# A minibinder against a STAS domain-containing protein from Pseudomonadota

Target sequence: MSQMTVEDANTWHLSGELTFATVSALFAELHQRAQQTWPQTIDLRDVTHTDSAGLALLIELRRQTQNSPLVFRNLPTQMMTLANVHSVQALLI

Starting binder: MKKSLKKLIIKFIKEIIDYIYKKGGMDDEEYEKRMKKLDDIFEAVDFEKNAEEFLDFVRELFLLARKYKDDEVEFALRLVRSIIKELKN

Predicted structure:
Amino acid sequence: MSQMTVEDANTWHLSGELTFATVSALFAELHQRAQQTWPQTIDLRDVTHTDSAGLALLIELRRQTQNSPLVFRNLPTQMMTLANVHSVQALLI
Amino acid sequence: MKKSLKKLIIKFIKEIIDYIYKKGGMDDEEYEKRMKKLDDIFEAVDFEKNAEEFLDFVRELFLLARKYKDDEVEFALRLVRSIIKELKN
Repeated sequence: MSQMTVEDANTWHLSGELTFATVSALFAELHQRAQQTWPQTIDLRDVTHTDSAGLALLIELRRQTQNSPLVFRNLPTQMMTLANVHSVQALLI
Repeated sequence: MKKSLKKLIIKFIKEIIDYIYKKGGMDDEEYEKRMKKLDDIFEAVDFEKNAEEFLDFVRELFLLARKYKDDEVEFALRLVRSIIKELKN
């Protein structure tokens, strides 16, 4: 299960799983809320599990916002380890 | 950057194949054949020349997902396709 909440105009929170099972619904929710504007920051402190699908989602979101790239904050240790294994850590920080 | 995305894509596709296999969408022989083919594609020296082969591979998985009406697999494969097309450019 995953959730996205809006902390304020500049920061959104993601929580729960960022995985194969959750990225489709999360992508749709993020784009629905972004119809007005993207935040500056997405806080990942409460993401509990991620897999390659989760990393791919974050990379795609950064690509879609390359004019003002999203800042990912508080990446959990498991997420950072996975990103390092795939050599994509620089694409998220 | 292209090499980094290549590693992520292969892992993501392997996760998709595992998911389909565990749901009974392919037998052991088909699973091994698809895993071997994926490894062969990624061992190729020139990723850009093999991008069409990647897209064909992904298309086969997409057709399988449509047969079983698996929306999560279809979405995951669209993400993979988007990243592969970016690597082609």

Every structure and outcome here comes from computational prediction, and none has been measured in an assay.

## Helices 1 and 4 against target H86, F20 and R63

When you put K11->R + V73->A into the binder, predicted affinity for the target rises. In helix 1, R11 lies against target H86 as the lysine did, while in helix 4 the smaller A73 gives up the valine's contact with target F20. Binder L8 also loses touch with target S52. The contacts don't explain the gain, but both edits carry forward in what is now the current lead.

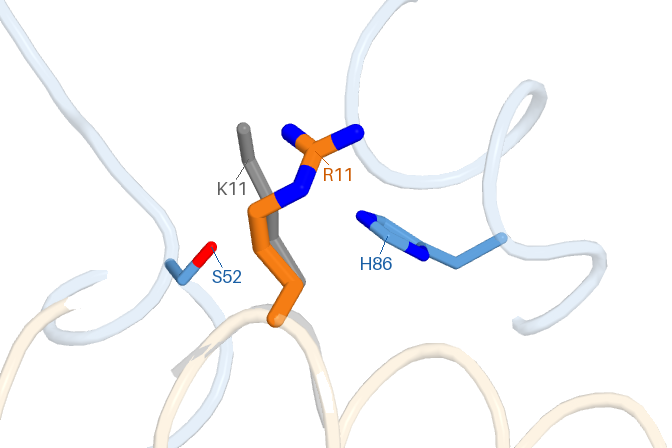
K11->R beside target S52 and H86, with the old side chain gray, the new one orange and the target's residues blue. The close-ups each come from a single predicted structure, whose polar contacts are dashed; the description keeps to bonds found in a majority of the models.

Set K7->L + L8->Q + E72->L against the current lead, and the mutant is predicted to bind far more weakly. No reliable complex emerges. Binder K7 and E72 only graze the target, whereas L8 rests on target L55 and H86, so a polar amide in that leucine's place is my first suspect.

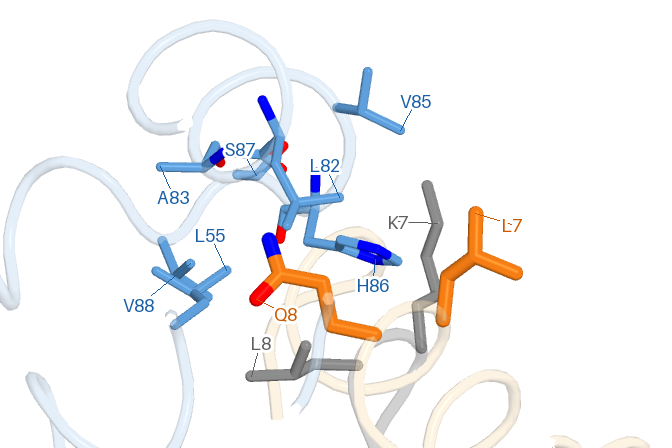
L8->Q and K7->L, laid onto the earlier pose, near target L55, H86 and V88.

The I16->V + L79->Y + E86->D mutant is expected to bind much worse. It has no dependable docking position. In the lead, I16 meets target F20, L79 meets target E60 and E86 meets target R63. Shortening two side chains while enlarging the third could spoil the fit in several places.

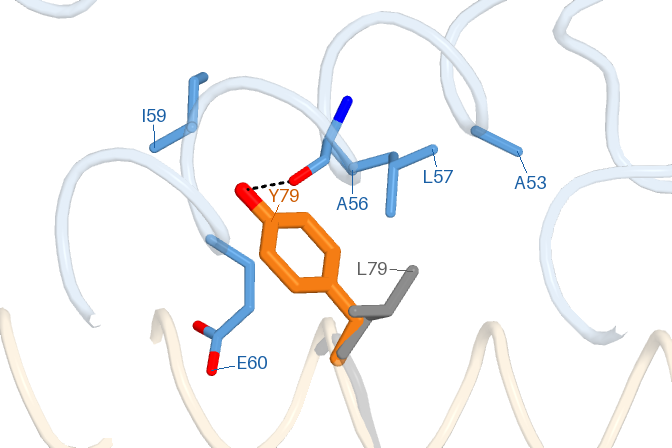
L79->Y among target A53, A56, L57, I59 and E60.

The computed affinity with S4->K + E72->D + E86->F roughly equals that of the current lead. K4 still touches target S87 but loses the serine's hydrogen bond to its backbone, and D72 only brushes target F20 and A21, as before. F86 lies against target R63 in place of the glutamate, suggesting that an aromatic ring can partner this arginine too. The lead stays unchanged.

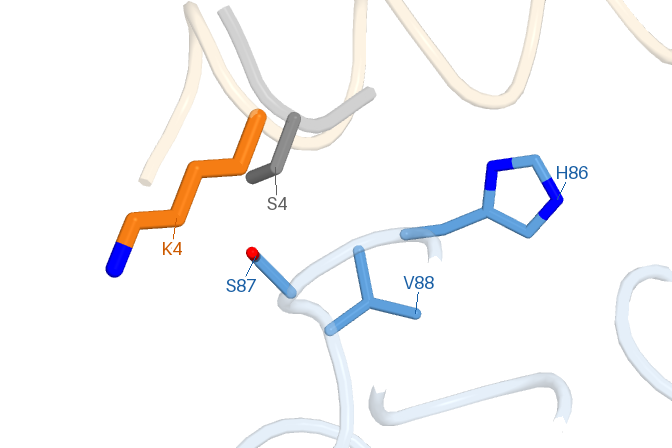
S4->K beside target H86, S87 and V88.

## The central face around target S52 and A56

With E15->D + I16->Q in the binder, predicted affinity falls sharply. The binder cannot be placed with confidence. Its E15 was hydrogen-bonded to target S52, which a shorter aspartate may not reach, and glutamine puts a polar group where I16 covered the ring of target F20.

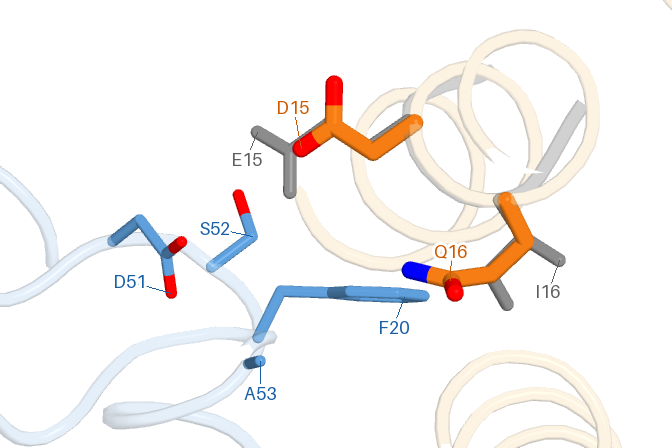
E15->D and I16->Q, laid onto the earlier pose, near target F20, D51, S52 and A53.

Next to the current lead, L8->Y + A73->E + S82->R is modelled as a far weaker binder. Its placement is uncertain. Tyrosine may crowd L8's seat on target L55 and H86, and E73 adds charge at a position with no stable contact. Binder S82 was hydrogen-bonded to target E60 and R63, and a long cation there could be repelled by the latter.

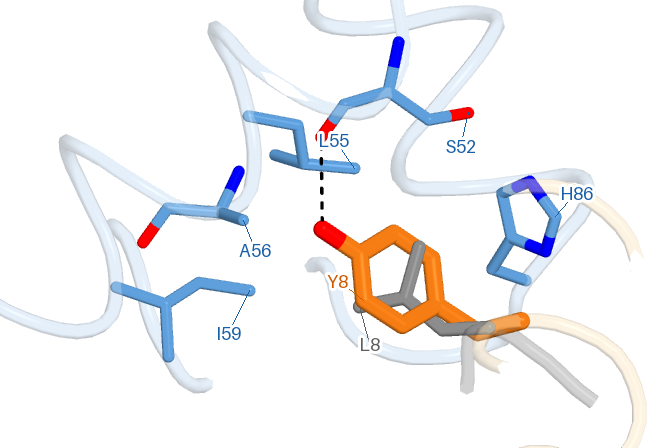
L8->Y among target S52, L55, A56, I59 and H86.

The L8->K + F12->A + L79->H mutant binds much worse in the prediction. No convincing binding mode remains. Binder F12 spans target F20, S52, A53 and A56, and alanine would leave most of that surface bare. The leucines facing target L55 and E60 turn polar too, so a broad loss of hydrophobic packing seems likely.

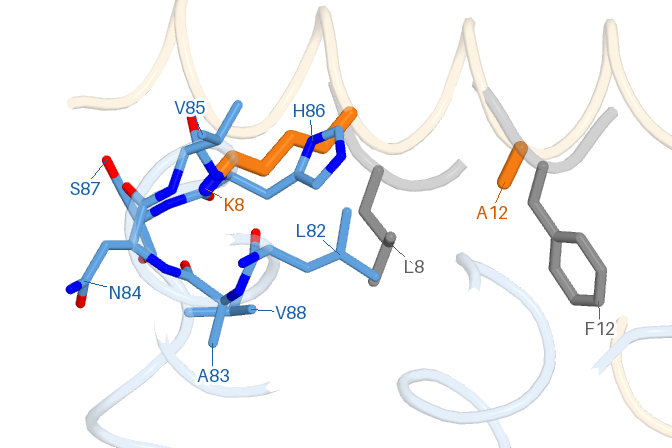
L8->K and F12->A, laid onto the earlier pose, with target residues L82 through V88.

## Helix 4 from target F27 to R63

The predicted affinity of K7->M + F75->H + E86->L trails the current lead's by a wide margin. The complex is poorly defined. Binder K7 hardly reaches target H86, and position 86, facing target R63, has already accepted a nonpolar residue. That points toward F75, whose ring sits on target V23, S24 and F27, a largely greasy patch that should suit histidine less well.

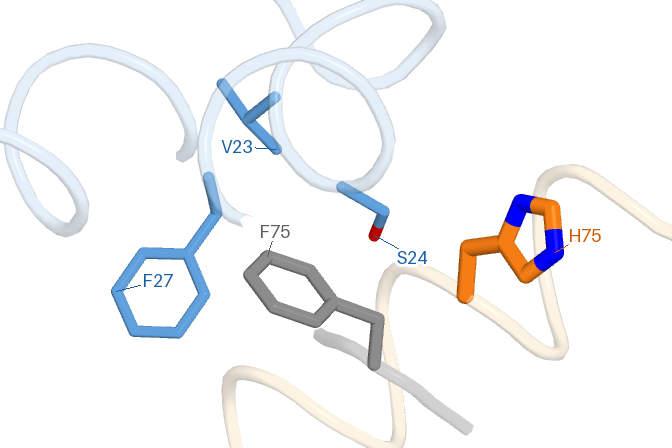
F75->H against target V23, S24 and F27.

Put L79->H + I83->M + E86->A into the binder and computed affinity drops steeply. There is no trustworthy arrangement to inspect. These residues line one side of helix 4, facing target E60, A56 and R63 respectively. A polar ring, a more flexible chain and a lone methyl may together fit that stretch poorly.

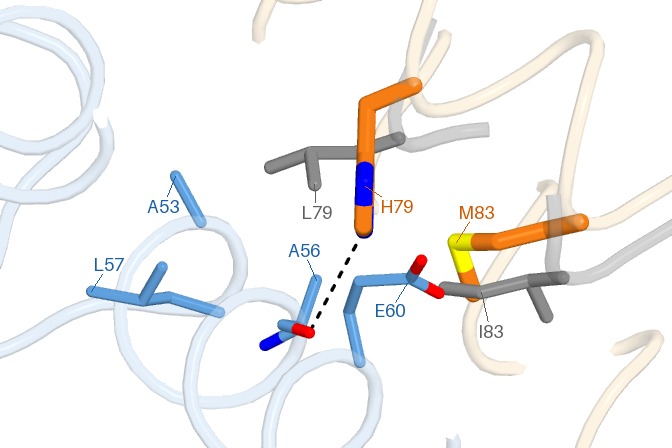
L79->H and I83->M near target A53, A56, L57 and E60.

## Around target F20 and the L91 edge

Compared with the current lead, E15->R + A76->F is predicted to bind far more weakly. Its position on the target is unresolved. Arginine replaces the binder's hydrogen-bond partner for target S52, though its charge might suit nearby target D51. Binder A76 already touches target F20, so a phenyl ring may simply be too large there.

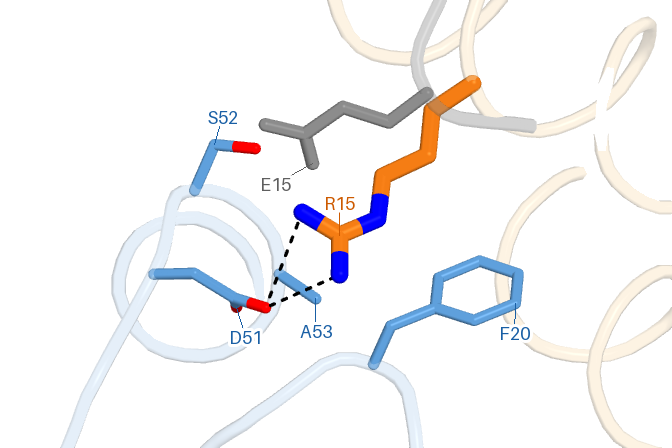
E15->R near target F20, D51, S52 and A53.

The E15->L + I16->V mutant is expected to bind much worse. It finds no well-defined position. Leucine cannot keep E15's hydrogen bond to target S52, and valine trims the binder's contact with target F20. Every mutant altering I16 has fared badly, though always with other edits present.

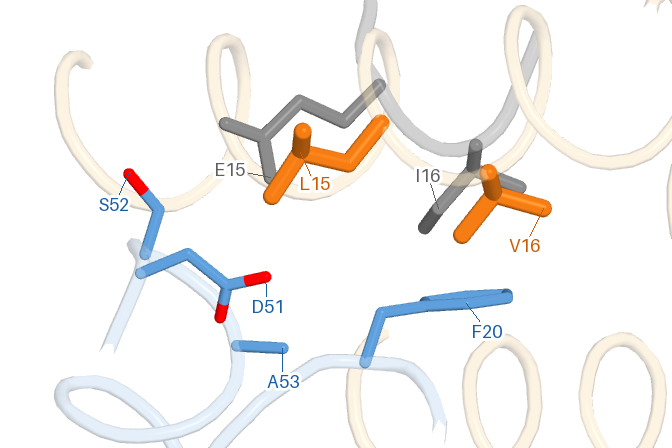
E15->L and I16->V near target F20, D51, S52 and A53.

The modelled affinity of M1->L + Y19->F about matches the current lead's. At the binder's N-terminus, L1 settles onto target L91, which the methionine only skimmed. F19 keeps the tyrosine's contact with target F20, suggesting the hydroxyl is dispensable, and binder E72 now rests on F20 too. Neither edit is kept.

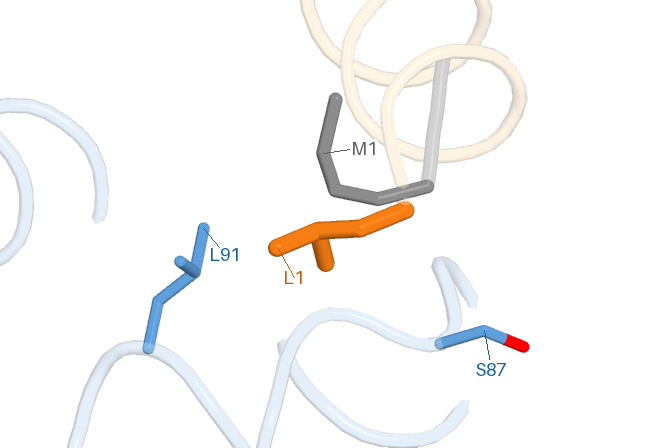
M1->L beside target S87 and L91.

When you put E15->M + A76->V + E86->F into the binder, predicted affinity rises greatly. M15 trades the hydrogen bond to target S52 for packing across target F20, S52 and A53, and removes an acid that began close to target D51. V76 keeps target F20 and adds A53, while F86 lies on target R63. Binder E72 and A73 gain contact with F20, and binder F12 shifts from F20 to target L55. Binder S4 and L8 give up their packing against target S87 and L55, respectively.

I read this as a better-filled nonpolar surface around target F20 and A53, though no edit is isolated. F86 appeared earlier in a neutral mutant, and leucine at 15 fared badly alongside V16, so hydrophobicity alone is no guarantee. All three edits carry forward as the current lead.

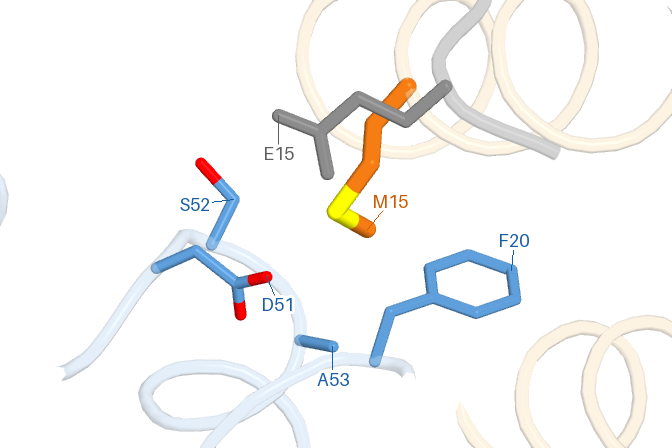
E15->M among target F20, D51, S52 and A53.

## The polar rim at target H86, E60 and R63

Against the current lead, R11->T + Y19->S + S82->D is predicted to bind more weakly. R11 reaches both target L82 and H86, while threonine keeps only H86. S19 still touches target F20, with less surface to offer. D82 exchanges the serine's hydrogen bonds to target E60 and R63 for a salt bridge with R63, but puts its charge beside E60. Binder F12 also loses target L55, although binder E72 picks up target A21.

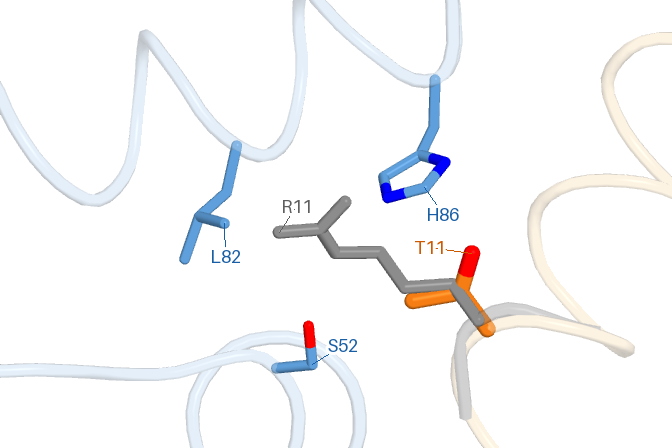
R11->T near target S52, L82 and H86.

The D27->S + E72->D + S82->D mutant is computed to bind much worse. Binder loop position 27 makes no lasting contact either way, and D72 keeps the glutamate's contact with target F20. D82 again loses the serine's hydrogen bonds and sits near target E60, now without a salt bridge. Since D72 was tolerated in an earlier mutant, repulsion at 82 is the likeliest explanation.

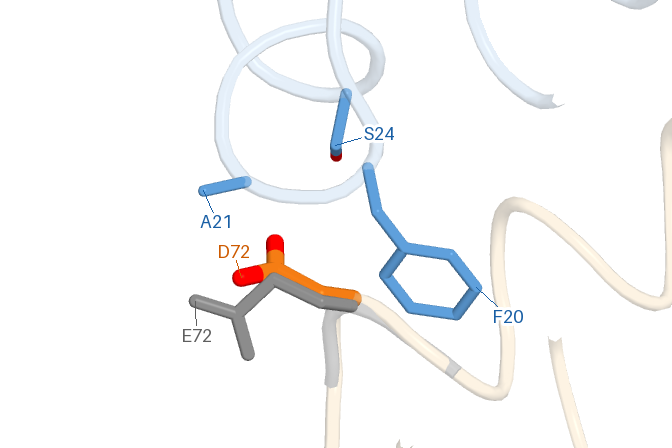
E72->D beside target F20, A21 and S24.

## The nonpolar surface from target F20 to L57

The expected affinity of F12->D + V76->S + L79->K falls far short of the current lead's. No credible complex forms. In the lead, F12 covers target S52, L55 and A56, V76 covers target F20 and A53, and L79 covers target A56, L57 and E60. Burying charged and polar groups across this surface would probably cost more than K79 could recover from E60.

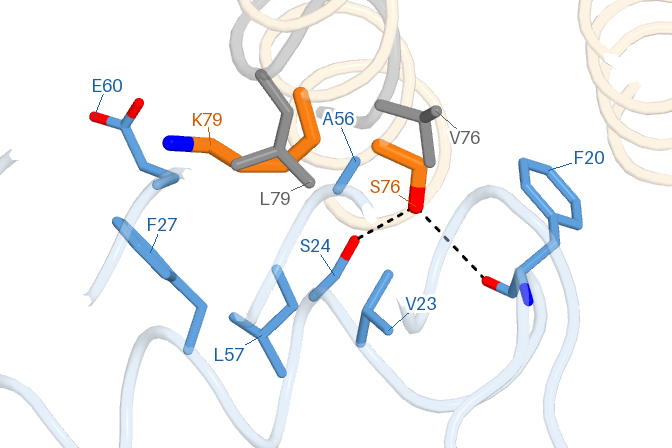
L79->K and V76->S with target F20, F27, A56, L57 and E60.

Introduce L5->M + Y19->E + E72->L and predicted affinity plunges. The docking becomes unreliable. Binder L5 scarcely meets target V88, whereas Y19 and E72 both rest on target F20. A carboxylate is plausibly a poor substitute for Y19's ring, but L72 has appeared only in much weaker mutants and may share the blame.

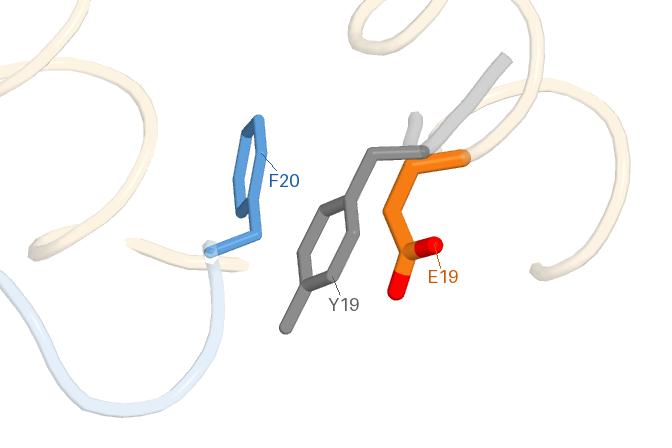
Y19->E, laid onto the earlier pose, beside target F20.

Beside the current lead, R11->E + F12->Y + L79->Y is modelled as binding far more weakly. The binder's placement is again in doubt. E11 shortens and reverses the charge of the side chain on target L82 and H86. The tyrosines bring hydroxyls and extra bulk toward target L55, A56 and L57, where there may be neither room nor polar partners.

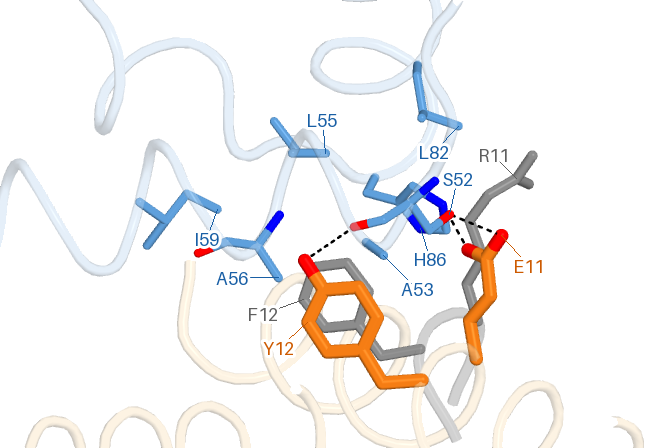
F12->Y and R11->E near target S52, L55, A56, L82 and H86.

## What the target wants

The best design carries K11->R + E15->M + V73->A + A76->V + E86->F. It is predicted to bind far better than the start, with a confidently modelled interface.

Final binder: MKKSLKKLIIRFIKMIIDYIYKKGGMDDEEYEKRMKKLDDIFEAVDFEKNAEEFLDFVRELFLLARKYKDDEAEFVLRLVRSIIKFLKN

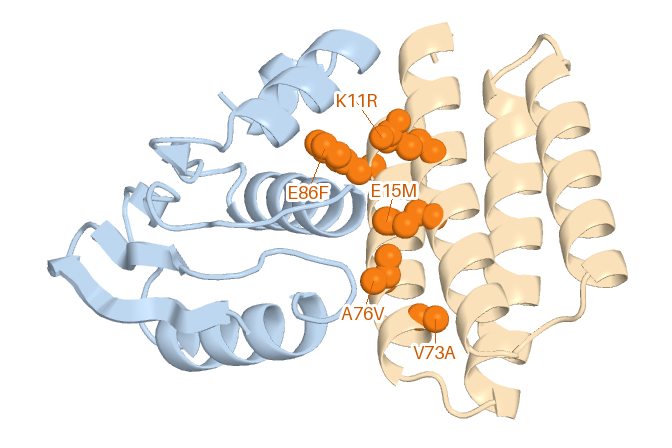
The final complex, with the target pale blue, the binder pale orange and side chains that differ from the start as orange spheres.

Because the edits came in groups, preferences at single positions remain inferences. The predictions favor a closely fitted nonpolar face across binder helices 1 and 4. Binder M15, I16, V76 and an aromatic residue at 19 surround target F20, with M15 and V76 also covering target A53. Binder F12, L79 and I83 cover the stretch around target A56, F75 meets target V23 and F27, and L8 meets target H86 and V88.

At the rim, they favor a long arginine at binder 11 over target L82 and H86, and a small, neutral hydrogen-bonding serine at binder 82 for target E60 and R63. Phenylalanine at binder 86 is compatible with target R63, and binder positions 1 and 4 look permissive.

They disfavor polar or charged replacements at binder 8, 12, 16, 75, 76 and 79, bulkier rings at 8, 12, 76 and 79, shortening I16, and an acid at 82 beside target E60.